Researcher: The target is a polymer-forming cytoskeletal protein from Sphingomonas, possibly just one domain of it.

Target sequence: MQVVRGNVEGPITLEADTVLRGNVMGDVTVRPGCRLELRGNVMGDVVLEGNATARIKGNLMGDVVQAR

Starting nanobody, numbered sequentially along the chain: EVQLLESGGGLVQAGDSLRLSCAASGRTSSIKPMGWFRQAPGKEREFVAAIRWSGGTTYYADSVKGRFTISRDNAKNTVYLQMNSLKPEDTAIYYCAALVREGDPDTPTSLTSVYWGQGTQVTVSS

Backbone model:
Amino acid sequence: MQVVRGNVEGPITLEADTVLRGNVMGDVTVRPGCRLELRGNVMGDVVLEGNATARIKGNLMGDVVQAR
Amino acid sequence: EVQLLESGGGLVQAGDSLRLSCAASGRTSSIKPMGWFRQAPGKEREFVAAIRWSGGTTYYADSVKGRFTISRDNAKNTVYLQMNSLKPEDTAIYYCAALVREGDPDTPTSLTSVYWGQGTQVTVSS
């Protein structure tokens, strides 16, 4: 489990289970097998790959989309 | 491409109000959300407020909820930030940001870009 704080200027790919408490000014991609708990702010989409999951408790300004 | 032009900053006293504007031009039909960030000297840029282009849902940082209001004028492709009950802690350069989906619709998420304005200074004296 990792915690992401602060600002990410652009897209990020999450390669572990993550609590996101900061701000992402772009898309967030969640790798297969990883879980996202969004508590911060995401301007883009949350892109779930494979069996990735997300729990949206913060502000998601885009959409949750499933990648193939 | 999208260009963002901020205005409305200035020097005010604690308790005062200001209204910031951010006018978007260019390929504005591709904007998904627009919003405001701010950066005080020696600090990281922080989220302030955002509004979805479609549907008008608004989002606020906890530090500004109840004091700031984001709105938009679709006819002018402009978002506004009404800042009430200003505090010295609100002193910062305020940046407008827009997330834009660009390019080929066959790869929509790989083509999103964030555009920033040049910033407008807001100074709140005690």
């Amino acid at each position: 489990m990792q915690v992401v704080r602060g600002n990410v200027e652009g897209p990020i790919t999450l390669e572990a289970d993550t609590v996101l408490r900061g701000n992402v000014m772009g898309d967030v991609t969640v790798r297969p097998g990883c879980r996202l708990e969004l508590r911060g702010n995401v301007m883009g989409d949350v892109v779930l790959e494979g069996n990735a999951t997300a729990r949206i408790k913060g502000n998601l300004m885009g959409d949750v989309v499933q990648a193939r | 491409e999208v260009q963002l032009l901020e205005s409305g900053g200035g020097l005010v006293q604690a308790g005062d109000s200001l209204r910031l504007s951010c006018a978007a031009s260019g390929r504005t039909s591709s904007i998904k959300p627009m919003g405001w960030f701010r950066q005080a000297p020696g600090k990281e840029r922080e989220f302030v407020a955002a509004i979805r282009w479609s549907g008008g849902t608004t989002y606020y940082a906890d530090s500004v909820k109840g004091r700031f209001t984001i709105s938009r004028d679709n006819a002018k492709n402009t978002v506004y930030l009404q800042m009430n009950s200003l505090k010295p802690e609100d002193t910062a350069i305020y940046y407008c940001a827009a997330l834009v989906r660009e390019g080929d619709p066959d790869t929509p998420t790989s083509l999103t870009s964030v555009y920033w304005g040049q910033g407008t200074q807001v100074t709140v004296s005690s």

Modeller: All structures and binding outcomes here are computer predictions, not measurements.

Researcher: What does P33V do, in the nanobody's CDR1?

Modeller: Predicted binding is stronger. Val33 lies against the target's Met43 and Met61, as the proline did. Nearby, the binder's Lys32 gains salt bridges to the target's Asp45 and Asp63, and its Ser110 a hydrogen bond to Asp45, although Arg101 loses its bridge there and Arg52 its packing on the target's Met61. Removing proline's backbone constraint may let CDR1 settle better. The mutation is carried forward.

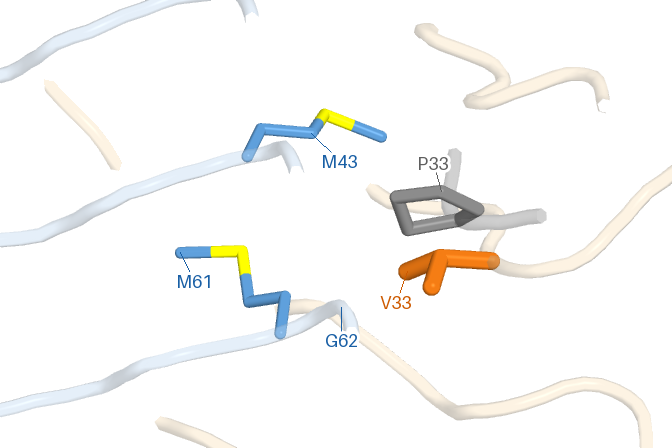
P33V beside target Met43, Met61 and Gly62, with the old side chain gray, the new one orange and target residues blue. Only one of the repeated predictions is pictured each time, with dashes for its possible hydrogen bonds; some don't hold up in repeat predictions, and the text doesn't count them.

Researcher: And T112S, in CDR3?

Modeller: Predicted affinity is about the same. Thr112 hydrogen-bonds to the target's Asp27, and serine keeps a link to it through a backbone hydrogen bond. The binder's Ser110 stops packing on the target's Asp45, at no apparent cost. Threonine stays.

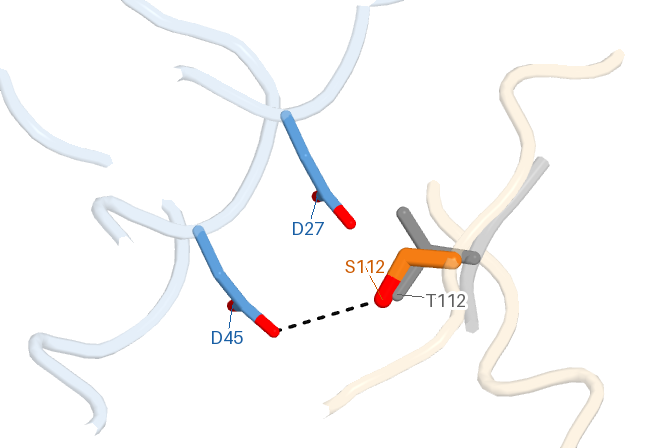
T112S with target Asp27 and Asp45.

Researcher: What about R52F, in CDR2?

Modeller: It is expected to be a much weaker binder. Arg52 hydrogen-bonds to the backbone of the target's Met61 and Gly62 and forms a salt bridge with Asp63. Phenylalanine has neither the donors nor the charge for this, and its placement is too uncertain to describe new contacts. Arginine stays.

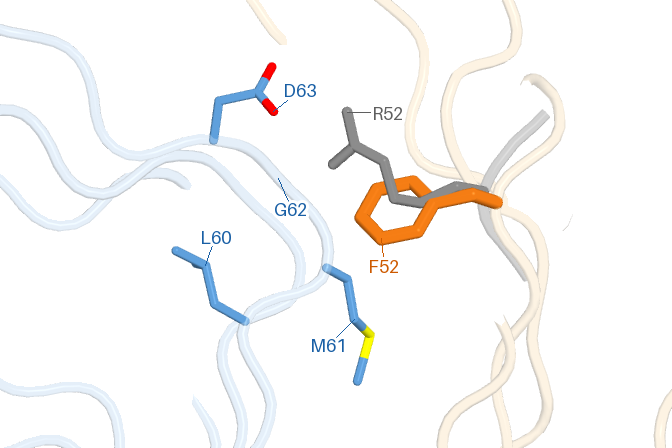
R52F with target Leu60, Met61, Gly62 and Asp63.

Researcher: How does A98I fare, at the base of CDR3?

Modeller: Predicted binding hardly changes. Alanine only grazes the target's Met43, and so does isoleucine, so the added bulk seems to find little to hold. The binder's Thr112 gains packing on the target's Asp27, while its Ser110 loses packing on Asp45. Ala98 remains.

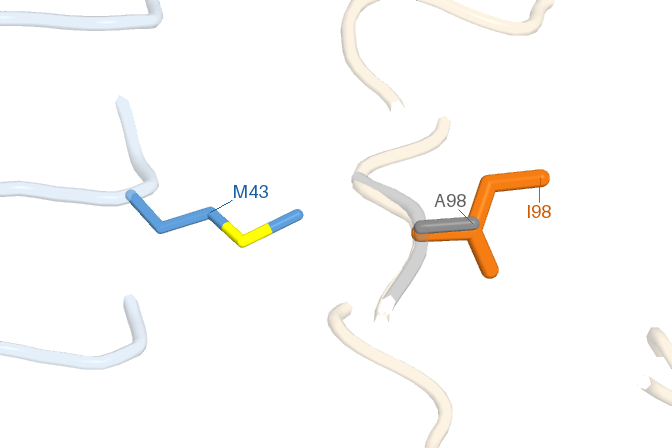
A98I with target Met43.

Researcher: Next door, what happens with L99R?

Modeller: Predicted affinity decreases sharply. Leu99 rests against the target's Met43 and Gly44. Arginine keeps that packing and adds a salt bridge to Asp27 and a hydrogen bond to the Met43 backbone, while the binder's Ser110 loses its hold on the target's Asp45. The contacts alone don't explain so large a drop, though confining a flexible, charged side chain may cost more than its bonds repay. Leucine stays.

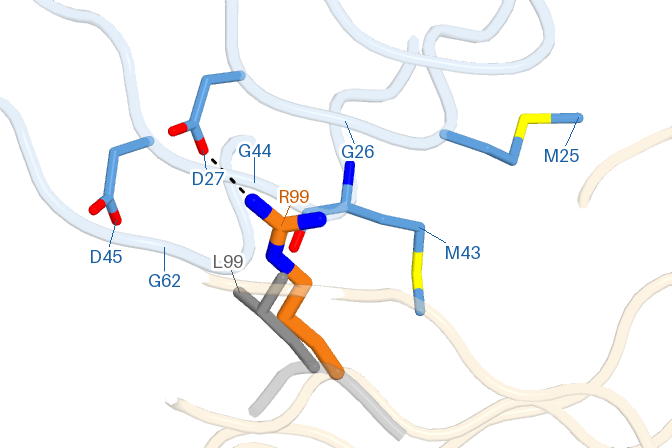
L99R with target residues including Asp27, Met43, Gly44 and Asp45.

Researcher: And L99Y?

Modeller: This is expected to be a stronger binder. Tyrosine keeps leucine's packing on the target's Met43 and Gly44, extends it to Asp27 and Asp45, and hydrogen-bonds to both aspartates and the Asp45 backbone. The binder's Arg101 now forms salt bridges with both, and Thr112 packs on the target's Asp27, while Ser110 lets go of Asp45. A broad ring with a hydroxyl seems to suit a patch that is both hydrophobic and acidic. The best design so far becomes P33V/L99Y.

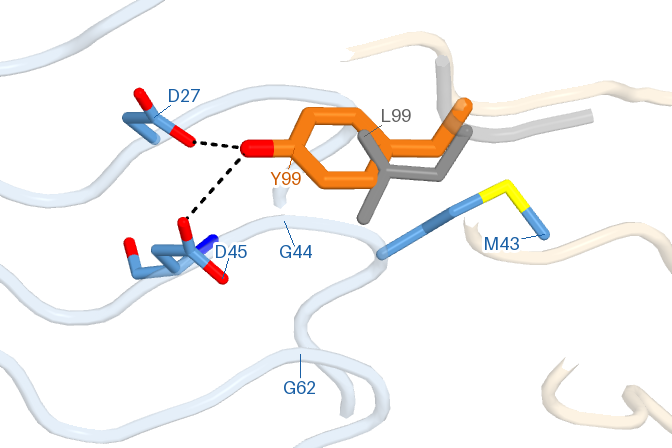
L99Y with target Asp27, Met43, Gly44, Asp45 and Gly62.

Researcher: What does V114Y do, near the end of CDR3?

Modeller: Predicted binding is weaker. Val114 sits against the target's Met25. Tyrosine keeps that contact, reaches Gly26 and hydrogen-bonds to the Asp27 backbone. However, the binder's Thr112 loses its contacts with that aspartate, and Tyr99 loses its bond to the target's Asp45 backbone. The larger ring probably crowds its neighbours. Valine stays.

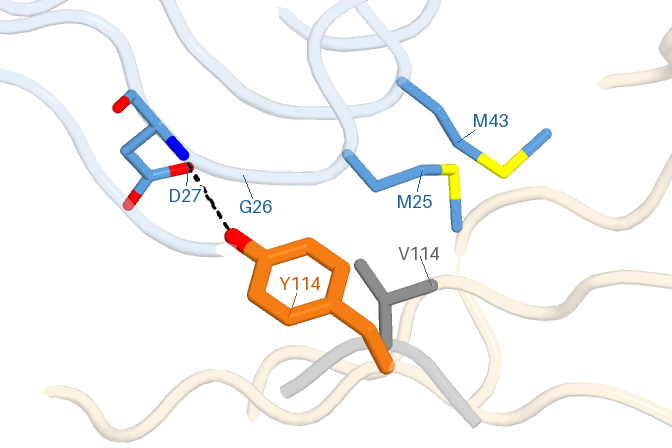
V114Y with target Met25, Gly26, Asp27 and Met43.

Researcher: How about Y99K?

Modeller: There is a large decrease in predicted affinity. Lysine gives up the ring and hydroxyl that engage the target's Asp27, Met43, Gly44 and Asp45, and no reliable binding arrangement emerges. Together with the arginine result, this suggests that a positive charge here is not enough, despite the nearby aspartates. Tyr99 remains.

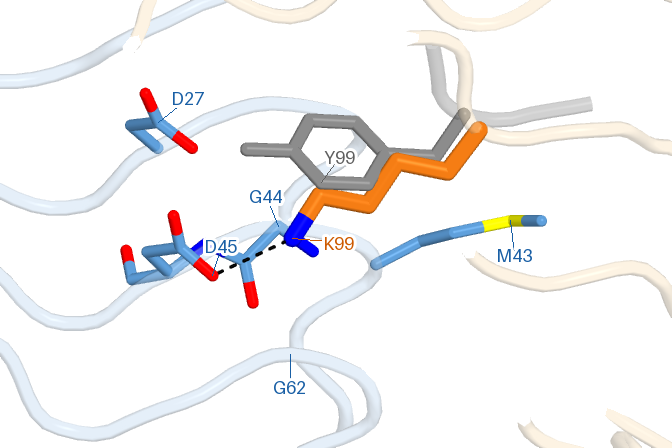
Y99K with target Asp27, Met43, Gly44, Asp45 and Gly62.

Researcher: And Y99H?

Modeller: Predicted binding is much weaker. Of tyrosine's contacts, histidine keeps only the packing on the target's Gly44. The binder's Arg101 and Thr112 also lose contacts with the target's Asp27, though Val114 gains one with Met43. The smaller, more polar ring apparently neither spans the aspartates nor supplies the hydrophobic surface of leucine or tyrosine. It is not kept.

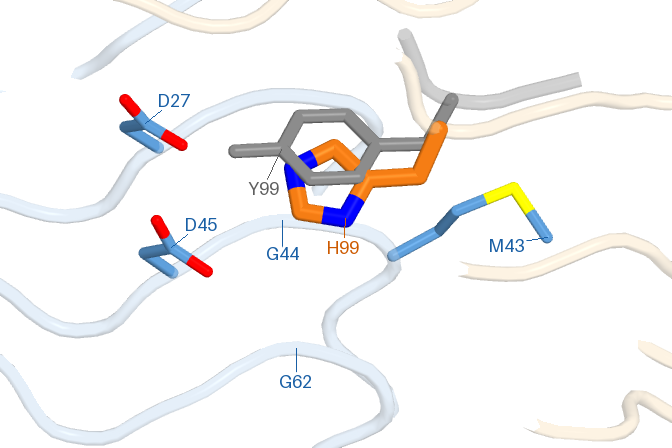
Y99H with target Asp27, Met43, Gly44, Asp45 and Gly62.

Researcher: What comes of P105R, in the middle of CDR3?

Modeller: Predicted affinity is essentially unchanged. Pro105 only brushes the target's Val65, and arginine finds no lasting partner. The binder's Arg101 loses its salt bridge to the target's Asp27, so that bridge alone seems dispensable. The best design so far is still P33V/L99Y.

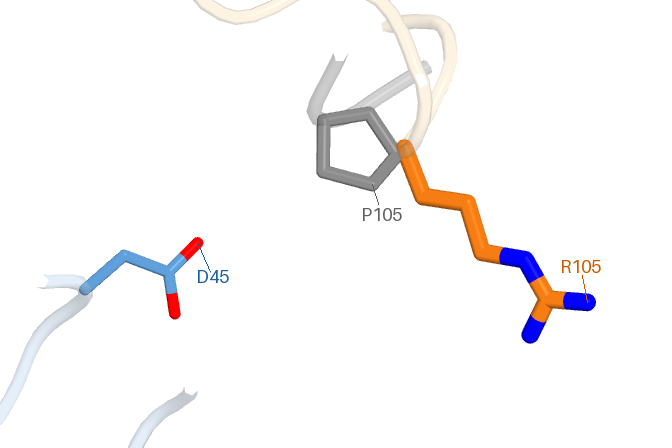
P105R with target Asp45.

Researcher: Back in CDR2, what does R52I do?

Modeller: It is expected to be a far weaker binder. Isoleucine packs on the target's Met61 but gives up arginine's backbone hydrogen bonds and its bridge to Asp63. The binder's Arg101 switches from the target's Asp27 to Asp63, and its Arg45 pairs with the target's Glu9, while Tyr59 and Tyr99 each lose some packing. As with phenylalanine, hydrophobic bulk seems unable to replace a polar anchor. Arg52 stays.

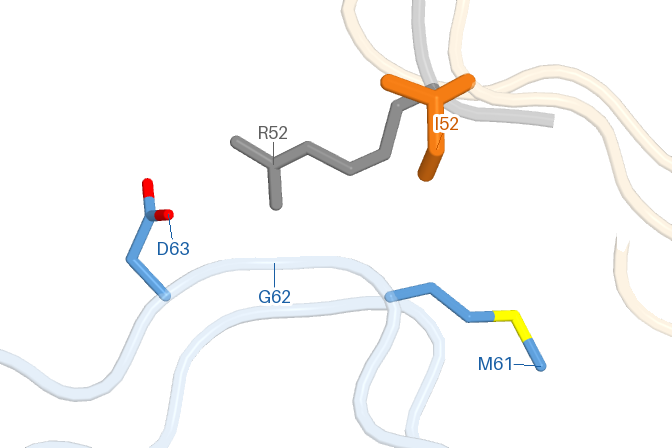
R52I with target Met61, Gly62 and Asp63.

Researcher: What about T112S, now with Tyr99 present?

Modeller: Predicted affinity increases. Serine keeps the hydrogen bond to the target's Asp27 and drops threonine's packing against it. Further along CDR3, the binder's Asp106 gains a backbone-to-backbone hydrogen bond with the target's Arg68. Losing a methyl group may let the loop shift, though the contacts don't show how. The same mutation was neutral alongside Leu99, so its effect appears to depend on context. The best design so far is now P33V/L99Y/T112S.

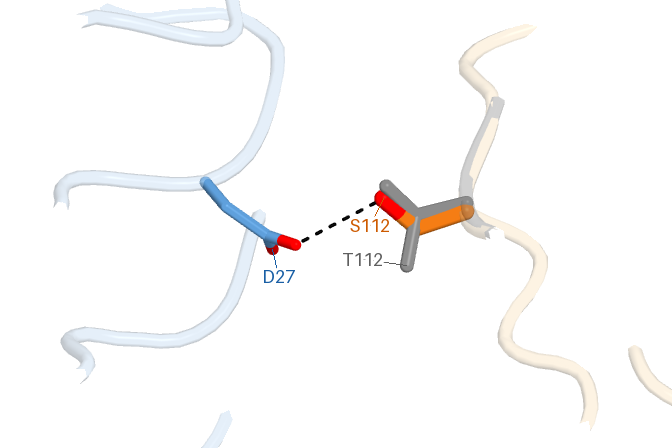
T112S with target Asp27.

Researcher: How does S29F fare, in CDR1?

Modeller: Predicted binding stays about level. Neither serine nor phenylalanine makes a persistent contact with the target, so the ring has nothing there to pack against. Ser29 remains.

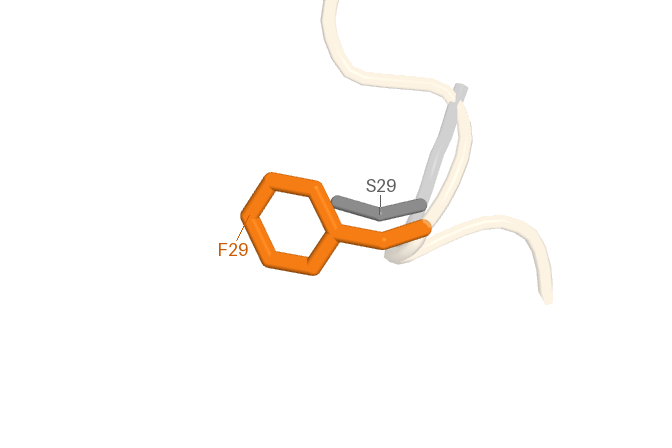
S29F, with no target residue close enough to be drawn.

Researcher: And R101T, in CDR3?

Modeller: That is expected to be a weaker binder. Arg101 forms salt bridges with the target's Asp27 and Asp45, whereas the short, neutral threonine holds neither. The binder's Pro105 also leaves the target's Val65, and Asp106 loses its packing and backbone bond with the target's Arg68. Arginine may therefore help position the loop as well as match the charge. It stays.

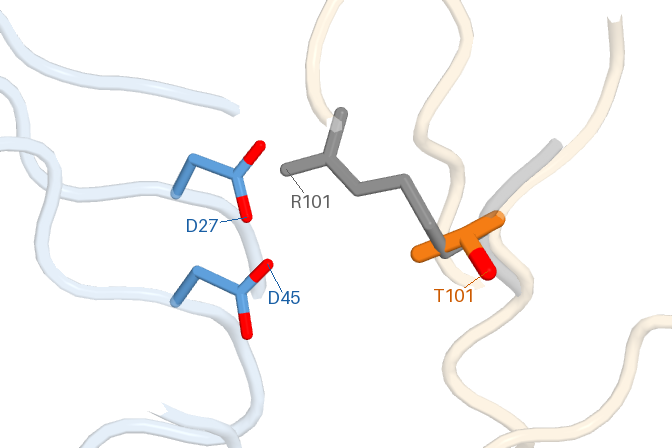
R101T with target Asp27 and Asp45.

Researcher: What does K32R do, in CDR1?

Modeller: Predicted affinity is much the same. Arginine makes the same salt bridges as lysine, to the target's Asp45 and Asp63, so either long, positive side chain seems to serve. Lys32 is retained.

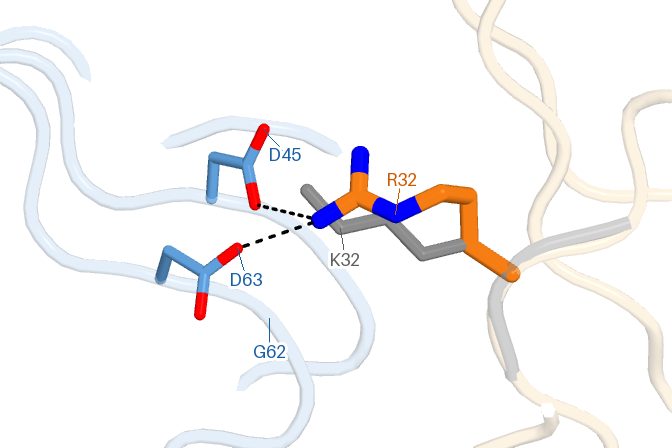
K32R with target Asp45, Gly62 and Asp63.

Researcher: And T57I, in CDR2?

Modeller: There is no real change in predicted binding. Position 57 has no stable contact with the target as either residue, so the extra hydrophobic surface appears to go unused. Threonine stays.

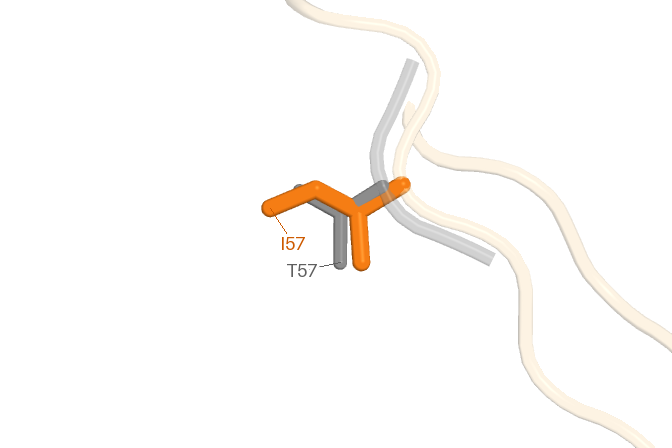
T57I, with no target residue near enough to be drawn.

Researcher: What happens with P105D?

Modeller: Predicted affinity decreases. Pro105 now packs on the target's Val65, and aspartate loses that contact without finding another. The neighbouring Asp106 loses its packing and backbone bond with the target's Arg68. Arginine was tolerated here before those loop contacts firmed up, so the cost could reflect either their loss or a negative charge near an acidic surface. Proline stays.

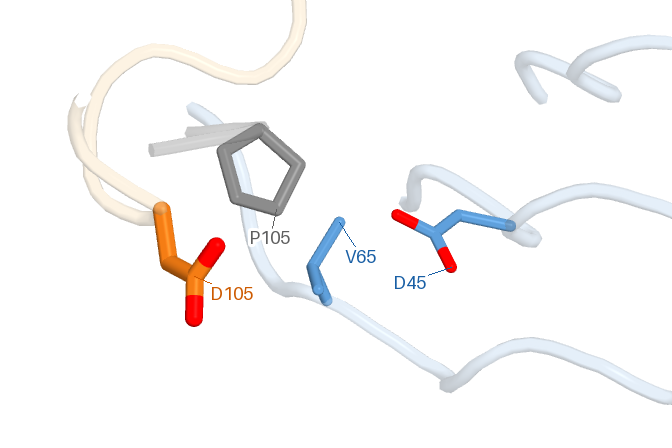
P105D with target Asp45 and Val65.

Researcher: Which design comes out best overall?

Modeller: P33V/L99Y/T112S. It is expected to be a much stronger binder than the starting nanobody, and its interface is predicted with confidence.

Final sequence: EVQLLESGGGLVQAGDSLRLSCAASGRTSSIKVMGWFRQAPGKEREFVAAIRWSGGTTYYADSVKGRFTISRDNAKNTVYLQMNSLKPEDTAIYYCAAYVREGDPDTPTSLSSVYWGQGTQVTVSS

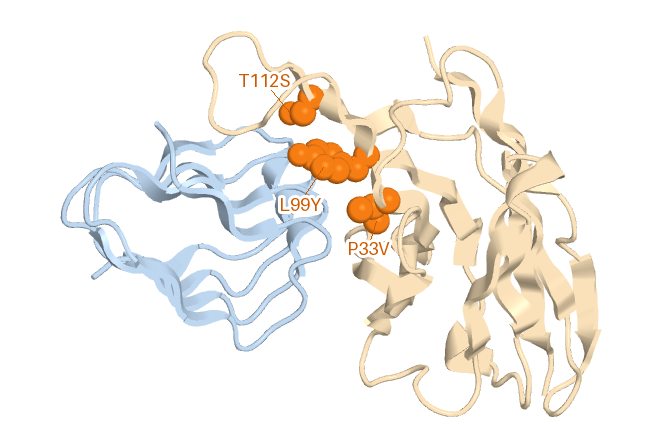
The final complex, with the target pale blue, the binder pale orange and the side chains that differ from the start as orange spheres.

Researcher: So what does this target want from a binder?

Modeller: The predictions favor hydrophobic cover for its methionines, combined with well-placed partners for its aspartates. The binder's Val33, Phe37, Phe47, Ala50, Tyr59, Ala97, Val114 and Trp116 between them cover the target's Met25, Met43 and Met61. Of these, only positions 33 and 114 are varied, and both favor a compact valine over the alternative tried.

On the polar side, the predictions favor arginine at binder position 52, for the target's Asp63 and the adjacent backbone, and at 101, for Asp27 and Asp45. Either lysine or arginine at 32 pairs with Asp45 and Asp63. Position 99 does best with tyrosine, which both packs and hydrogen-bonds, and alongside it a small serine at 112 is preferred for the target's Asp27. The binder's Pro105 and Asp106 extend the interface to the target's Val65, Ala67 and Arg68.

The predictions argue against hydrophobic replacements at 52, arginine, lysine or histidine at 99, a short neutral residue at 101, aspartate at 105 and a bulky ring at 114. Added bulk at 29, 57 or 98 brings no predicted gain, and a new bond is no guarantee of one, especially when neighbouring residues lose theirs.